# Recognition of a bacterial isochorismatase-like protein by a helical minibinder

The target is a bacterial isochorismatase-like domain-containing protein, and the binder has 66 residues.

Target sequence: MNTLSAENSLVLIIDIQERLVAALDKDVIVANAVKIASAAKALEIPVLLTEQYPKGLGHTVPQLQEVLPEGSDVVEKTYFNALLEDGMLDKIKSYGKKQIVIFGIETHICVHQTAAALIEAGFDVYAIKDACASRNKYEFKQGIEAMVANGVKTSCVEIALFEWLKGAKNPKFKEVQALIK

Starting design: MTANEELDKLFEELVKQKGKKERIKAARKIVKAFDEKQDEMSDEELQAQSMGLIIAYGIIKEEKKQ

Co-folded model of the target and the binder:
């Protein structure tokens, strides 16, 4: 499959947490994450989140929590690669989705390592570049390059939203298109 | 207070800093506290501090790129 489909997608949001966002000063990726999560809610695409050691790094930012599909699960982790947490691979498989739409913090650490493990597990993985962040441009670029080398497909908010919509006949077209105006 | 509680407080202080020099100073406090406490930390405590330490080292590394 060469493009995203809403029925085959699971959104996986990596560590977009209060103190991580503040430490990296990357508020812009929060707005982009909100657009993807809002589209996922409108299109009934499941969302799974991770939080790295939230006792120390805070919880998922309120702006994102406010737009999540109801009942979206949060997995706490202390490994960078989320698939090293016991039961995480089985949880991801339980959604029955072949396409994983991944983004978050940091591009070259948790996002990259998790995406690589998902590729090895046989998933079709899409990283949303404009919803990913690293502390600087060099590590961001290296993280993207490393993921591509592992077979991860790169995308952005607008590309993903229109691939999910497919066209203006989609009853959610106006609602989702409004997120990127 | 546990080692993790102290390191968590130092990370909270780091994110409050607005100036580059102040952030580097706060990051150095985290690394110093870790160096002093790591031998008394459990494997679980060490694992929990992984991302905070990476961020602190990264902030210090940015000083050298100037």
């Amino acid at each position: 499959m060469n493009t995203l489909s809403a029925e085959n997608s699971l959104v996986l949001i990596i560590d977009i947490q209060e103190r991580l966002v503040a430490a990296l000063d990357k508020d812009v990726i929060v707005a982009n994450a909100v657009k993807i999560a809002s589209a996922a809610k409108a299109l009934e695409i499941p969302v799974l989140l991770t939080e790295q050691y939230p006792k120390g790094l805070g919880h998922t930012v309120p702006q994102l929590q406010e737009v999540l599909p109801e009942g979206s699960d949060v997995v706490e982790k202390t490994y960078f690669n989320a698939l090293l947490e016991d039961g995480m691979l089985d949880k991801i498989k339980s959604y029955g989705k072949k396409q994983i739409v991944i983004f978050g913090i940091e591009t070259h650490i948790c996002v990259h390592q998790t995406a690589a493990a998902l590729i090895e597990a046989g998933f079709d993985v899409y990283a949303i570049k404009d919803a990913c962040a690293s502390r600087n441009k060099y590590e961001f670029k290296q993280g993207i390059e490393a993921m591509v080398a592992n077979g991860v497909k790169t995308s952005c908010v607008e590309i993903a939203l229109f691939e999910w919509l497919k066209g203006a006949k989609n009853p959610k077209f106006k609602e989702v298109q409004a997120l990127i105006k | 207070m546990t080692a993790n509680e102290e390191l968590d407080k130092l990370f909270e202080e780091l994110v409050k800093q607005k100036g580059k020099k102040e952030r580097i100073k706060a990051a150095r406090k985290i690394v110093k506290a870790f160096d002093e406490k790591q031998d008394e930390m459990s494997d679980e405590e060490l694992q929990a501090q992984s991302m905070g330490l990476i961020i602190a080292y990264g902030i210090i590394k940015e000083e050298k790129k100037q």

Every structure and every verdict on binding here comes from computation, not experiment.

Binder helices 1 and 3 form most of the interface. On helix 1, D8 hydrogen-bonds to target Y53, while F11, E12 and V15 gather around target R19, with E12 forming a salt bridge. On helix 3, Q47 lies against target T78 and Y79, and S50, M51 and I54 meet target F80. Farther along, I55 touches target L24 and E62 hydrogen-bonds to target N136. Helix 2 contributes a hydrogen bond from R23 to the backbone of target A23.

Residues belong to the binder unless marked as the target's.

## Trial 1: V15Q and Q47H

V15Q with Q47H gives a large predicted loss. V15 originally rests on target R19, A22 and A23, and Q47 on target T78 and Y79. The mutant cannot be placed reliably, so its contacts are unknown. A polar amide may suit the small alanine patch poorly, but either mutation could be responsible.

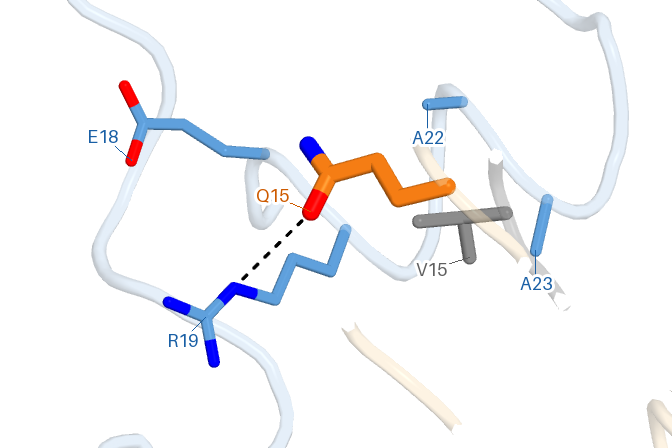
V15Q beside target E18, R19, A22 and A23, with the old side chain gray, the new one orange and target residues blue. Only one of the repeated predictions is pictured each time, with dashes for its possible hydrogen bonds; the text follows the consensus of the predictions, so the two can differ.

## Trial 2: Q49L and K65L

Computed binding goes down sharply with Q49L and K65L. Leucine 49 packs against target Y53, which the glutamine only grazes, while position 65 has no lasting contact in either form. The added packing does not explain the loss.

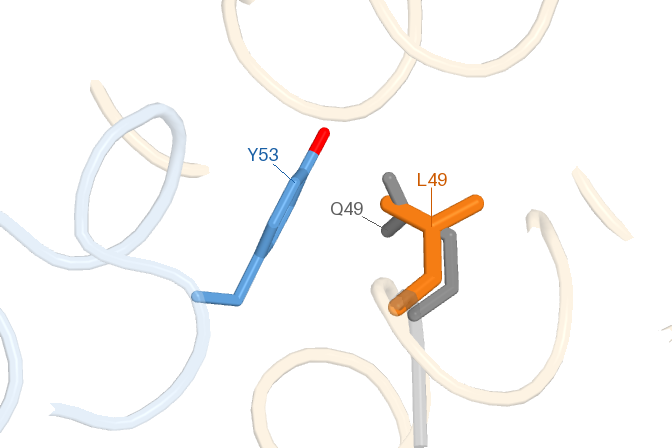
Q49L beside target Y53.

## Trial 3: Q47L and A56M

Q47L with A56M makes a much poorer predicted binder. Leucine removes the amide that lies against target T78 and Y79, and methionine enlarges a residue outside the interface. No dependable model of the complex emerges. This second loss involving Q47 hints that glutamine suits the site, although neither trial isolates it.

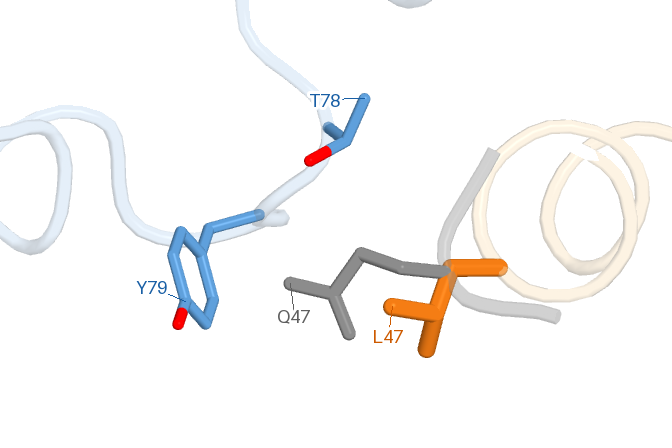
Q47L beside target T78 and Y79.

## Trial 4: E63L and K65R

The pair E63L and K65R is predicted to be neutral and is not kept. Position 63 stays clear of the target, and R65 merely brushes target Y138, where the lysine has no stable partner. Such peripheral changes plausibly count for little.

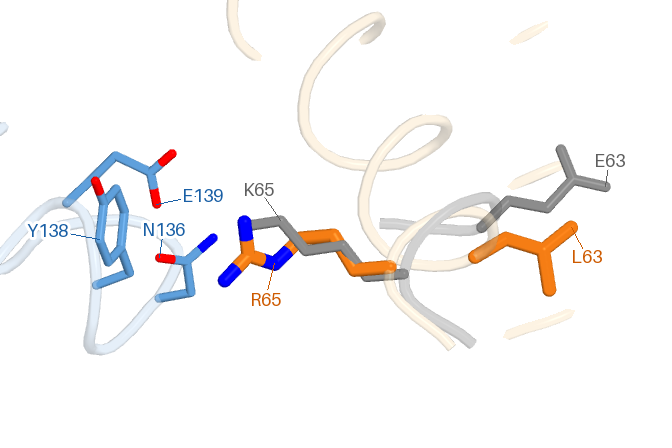
K65R and E63L with target N136, Y138 and E139.

## Trial 5: V15L and R23K

V15L and R23K bring a predicted loss. Leucine touches the same target residues as valine, but lysine drops the hydrogen bond to the backbone of target A23, and F11 loses its packing against target R19. The larger leucine may disturb its neighbour, or the missing bond may matter here.

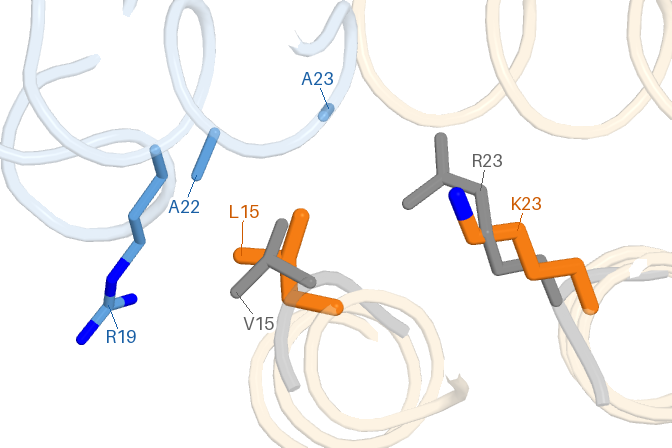
V15L and R23K with target R19, A22 and A23.

## Trial 6: E5I and A48R

With E5I and A48R, computed binding goes down. Position 5 gives up a glancing contact with target K55, while R48 lies against target Y53 as the alanine does. A long, charged side chain may be harder to accommodate there, though the contacts show no clear cause.

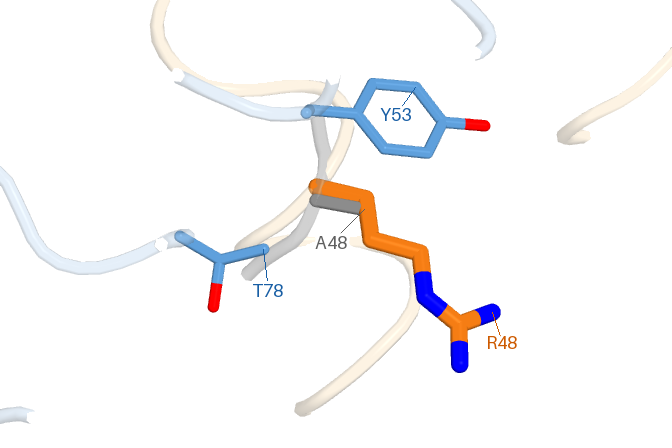
A48R beside target Y53 and T78.

## Trial 7: E5Q and K61R

E5Q and K61R leave computed binding about level, and neither is retained. The faint contact between position 5 and target K55 disappears again, which suggests it is dispensable. Neither lysine nor arginine at 61 engages the target steadily.

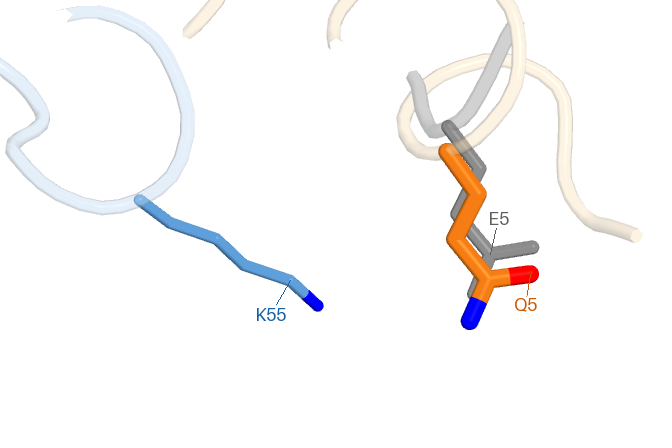
E5Q with target K55.

## Trial 8: R23L and S50Y

Combining R23L and S50Y is predicted to be strongly deleterious. Leucine cannot reproduce the arginine's hydrogen bond to target A23, and tyrosine puts a large ring where a small serine meets target F80. Crowding is plausible, but the mutant's placement is too uncertain to show it.

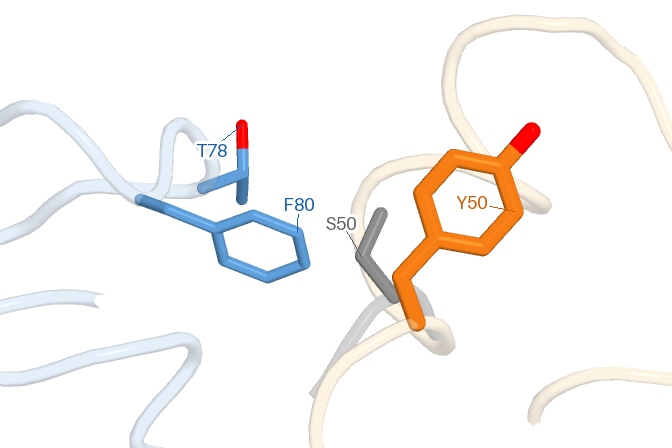
S50Y beside target T78 and F80.

## Trial 9: K61R and E62A

K61R with E62A is predicted to be neutral, so the starting design stays. Alanine loses the hydrogen bond to target N136 but also removes a negative charge near target E139. R61 approaches the like-charged target R135, while R23 gains packing against target A23 and I55 against target L20. These effects may cancel.

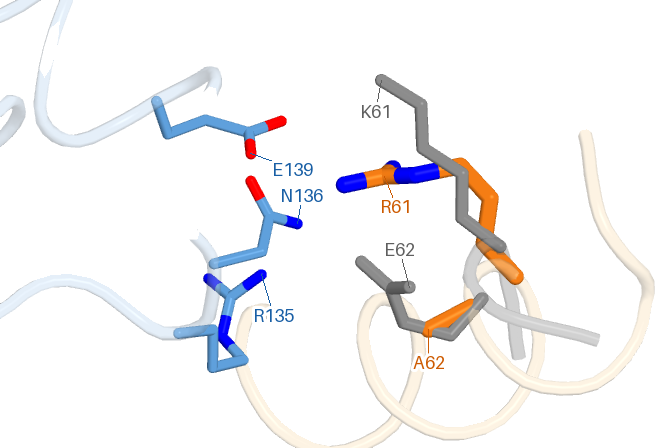
E62A and K61R with target R135, N136 and E139.

## Trial 10: Q47E and I54E

A large predicted loss follows Q47E and I54E. E47 scarcely reaches target T78 and Y79, and V15 loses target A23. Position 54 leaves target F80 for target I109 and forms a salt bridge with target R135, but sits near the negative target E106. The new ion pair apparently cannot repay the lost packing and possible repulsion.

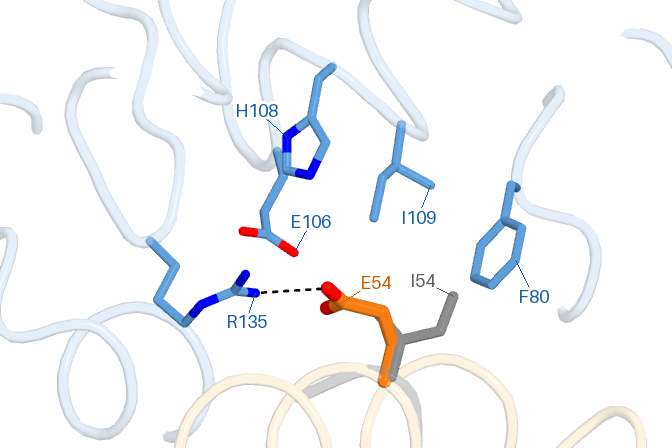
I54E among target F80, E106, H108, I109 and R135.

## Trial 11: N4Y and S50Q

The N4Y and S50Q variant is a poorer predicted binder. Y4 turns a marginal contact with target Y53 into packing and a hydrogen bond, and Q50 still meets target F80. Elsewhere I55 gains target L20 and D8 loses target G56. Together with trial 8, this suggests, without proving, that room at position 50 is limited.

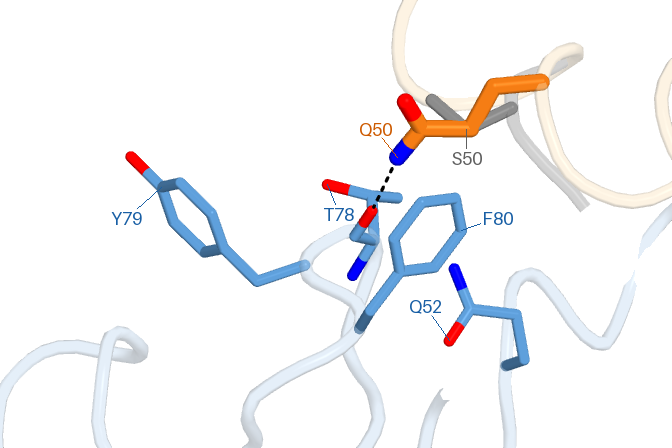
S50Q among target Q52, T78, Y79 and F80.

## Trial 12: Q49A and I54W

Q49A and I54W send computed binding steeply down. Alanine gives up a light touch on target Y53. Tryptophan lies against target I109 and R135 instead of target F80, and F11 gains target A23. Both replacements of I54 abandon target F80, so the fit of isoleucine against that ring may be important.

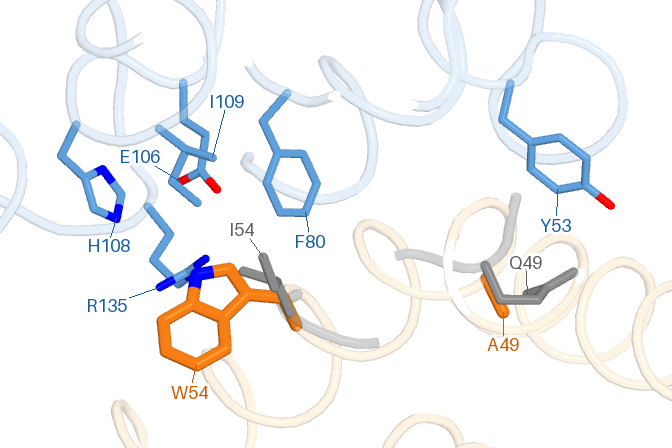
I54W and Q49A with target Y53, F80, I109 and R135.

## Trial 13: R23K and G52I

R23K with G52I gives a predicted gain and becomes the best design so far. Where glycine makes no lasting contact, isoleucine packs against target Y53, G56 and L57. The backbone hydrogen bond from position 23 moves from target A23 to target A22, while F11 gains target A23 and I55 gains target L20.

Filling a vacant nonpolar space is the likeliest explanation, and replacing glycine may also steady the helix. R23K also appears in the loss of trial 5, which points toward G52I, but neither is tested alone.

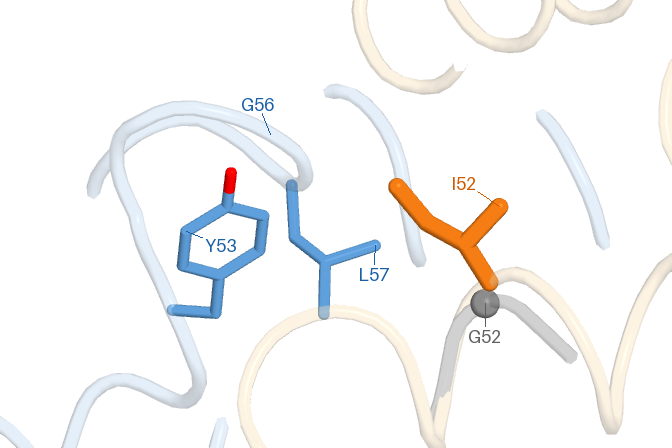
G52I beside target Y53, G56 and L57.

## Trial 14: E12K and E62D

Computed binding goes up with E12K and E62D, and both are carried forward. K12 still packs against target R19, but like charges replace the salt bridge. The shorter D62 keeps the hydrogen bond to target N136 and adds a salt bridge to target R135, which also hydrogen-bonds to the backbone of binder G58. This network may outweigh any cost at position 12.

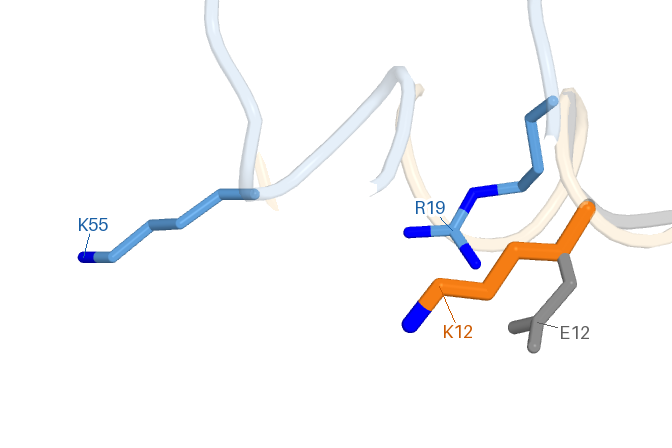
E12K with target R19 and K55.

## Trial 15: N4W and A48I

Adding N4W and A48I is predicted to be deleterious. W4 makes fuller contact with target Y53, I48 reaches target T78 as well as Y53, and L14 gains target A23. However, D8 and I52 both lose target G56, and K61 nears the positive target R135. Extra bulk around the tyrosine may displace existing packing.

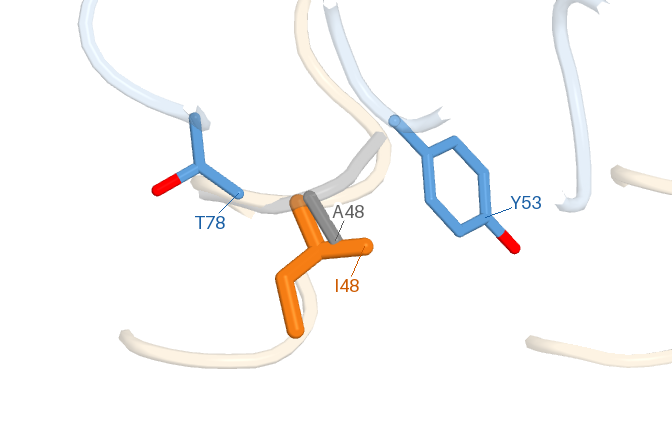
A48I beside target Y53 and T78.

## Trial 16: F11T and K23Q

F11T and K23Q produce a predicted loss. The phenyl ring spans target R19, A23 and L57, whereas threonine only skims target R19, G56 and L57. Q23 loses the hydrogen bond to target A22. Although V15 gains that alanine, I52 separates from target Y53 and G56, suggesting that F11 supports neighbouring packing.

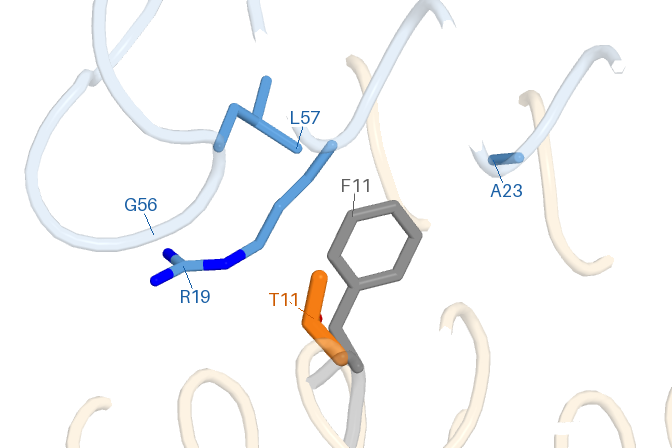
F11T among target R19, A23, G56 and L57.

## Trial 17: F11S and I55M

With F11S and I55M, the design is a far poorer predicted binder. Serine trades aromatic packing for a hydrogen bond to the backbone of target G56, and position 55 shifts from target L20 to target A23. Q49 and M51 gain contacts with target Y53 and Q52, respectively, but G58 and D62 lose their links to target R135. Altering the nonpolar centre seems to disturb the polar edge too.

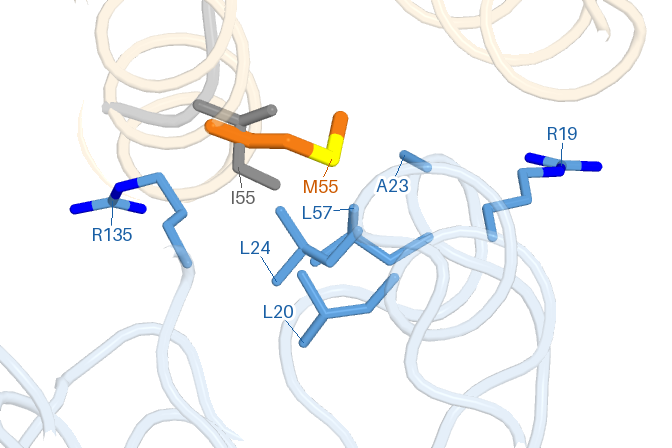
I55M with target L20, A23, L24, L57 and R135.

## Trial 18: I24A and I60V

I24A with I60V is predicted to be beneficial, and both are kept. Neither position contacts the target steadily, before or after. Yet L14 gains target A23, V15 gains target A22 and I55 gains target L24, while D8 loses target G56. The smaller side chains may act indirectly, letting the helices settle differently against the target.

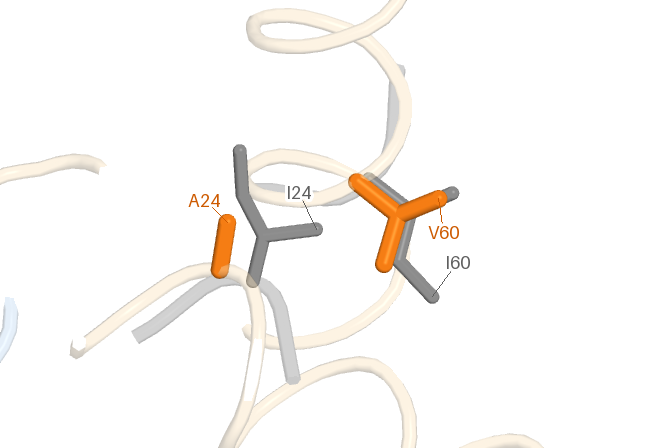
I24A and I60V, with no target residue close enough to be drawn.

## The final design

The best design overall carries E12K, R23K, I24A, G52I, I60V and E62D. It is a far better predicted binder than the start, and its interface is modelled with confidence. In it, K23 also forms a salt bridge with target D25, and Q47 and Q49 hydrogen-bond to target T78 and Y53, respectively.

Final sequence: MTANEELDKLFKELVKQKGKKEKAKAARKIVKAFDEKQDEMSDEELQAQSMILIIAYGIVKDEKKQ

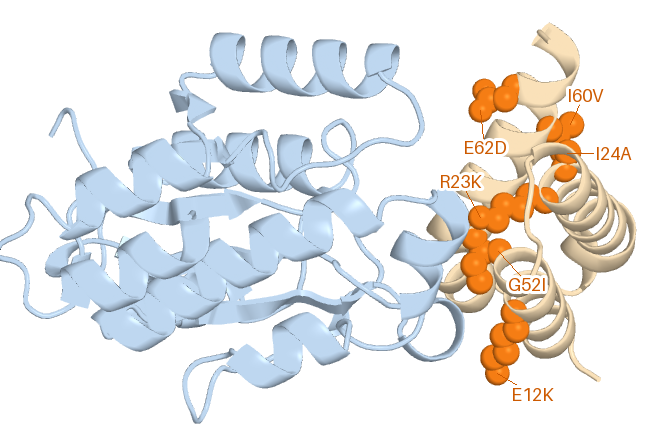
The final complex, with the target pale blue, the binder pale orange and the side chains that differ from the start as orange spheres.

## What this target wants from a binder

Because the mutations come in pairs, preferences at single positions are inferences. The predictions favor a closely fitted nonpolar centre: aromatic F11 and compact V15 against the target helix bearing R19 and A23, I52 against target Y53, G56 and L57, M51 and I54 against target F80, and I55 against target L20 and L24.

Around that centre, they favor polar partners: D8 for target Y53, Q47 for target T78, K23 for target A22 and D25, and a short acid at 62 for target R135 and N136. Away from the interface, smaller side chains at 24 and 60 are favored together.

The predictions disfavor added bulk at 48 and 50, small polar residues at 11, and an acid or a large ring at 54. A new contact tends to bring no predicted gain when it costs established packing at the centre.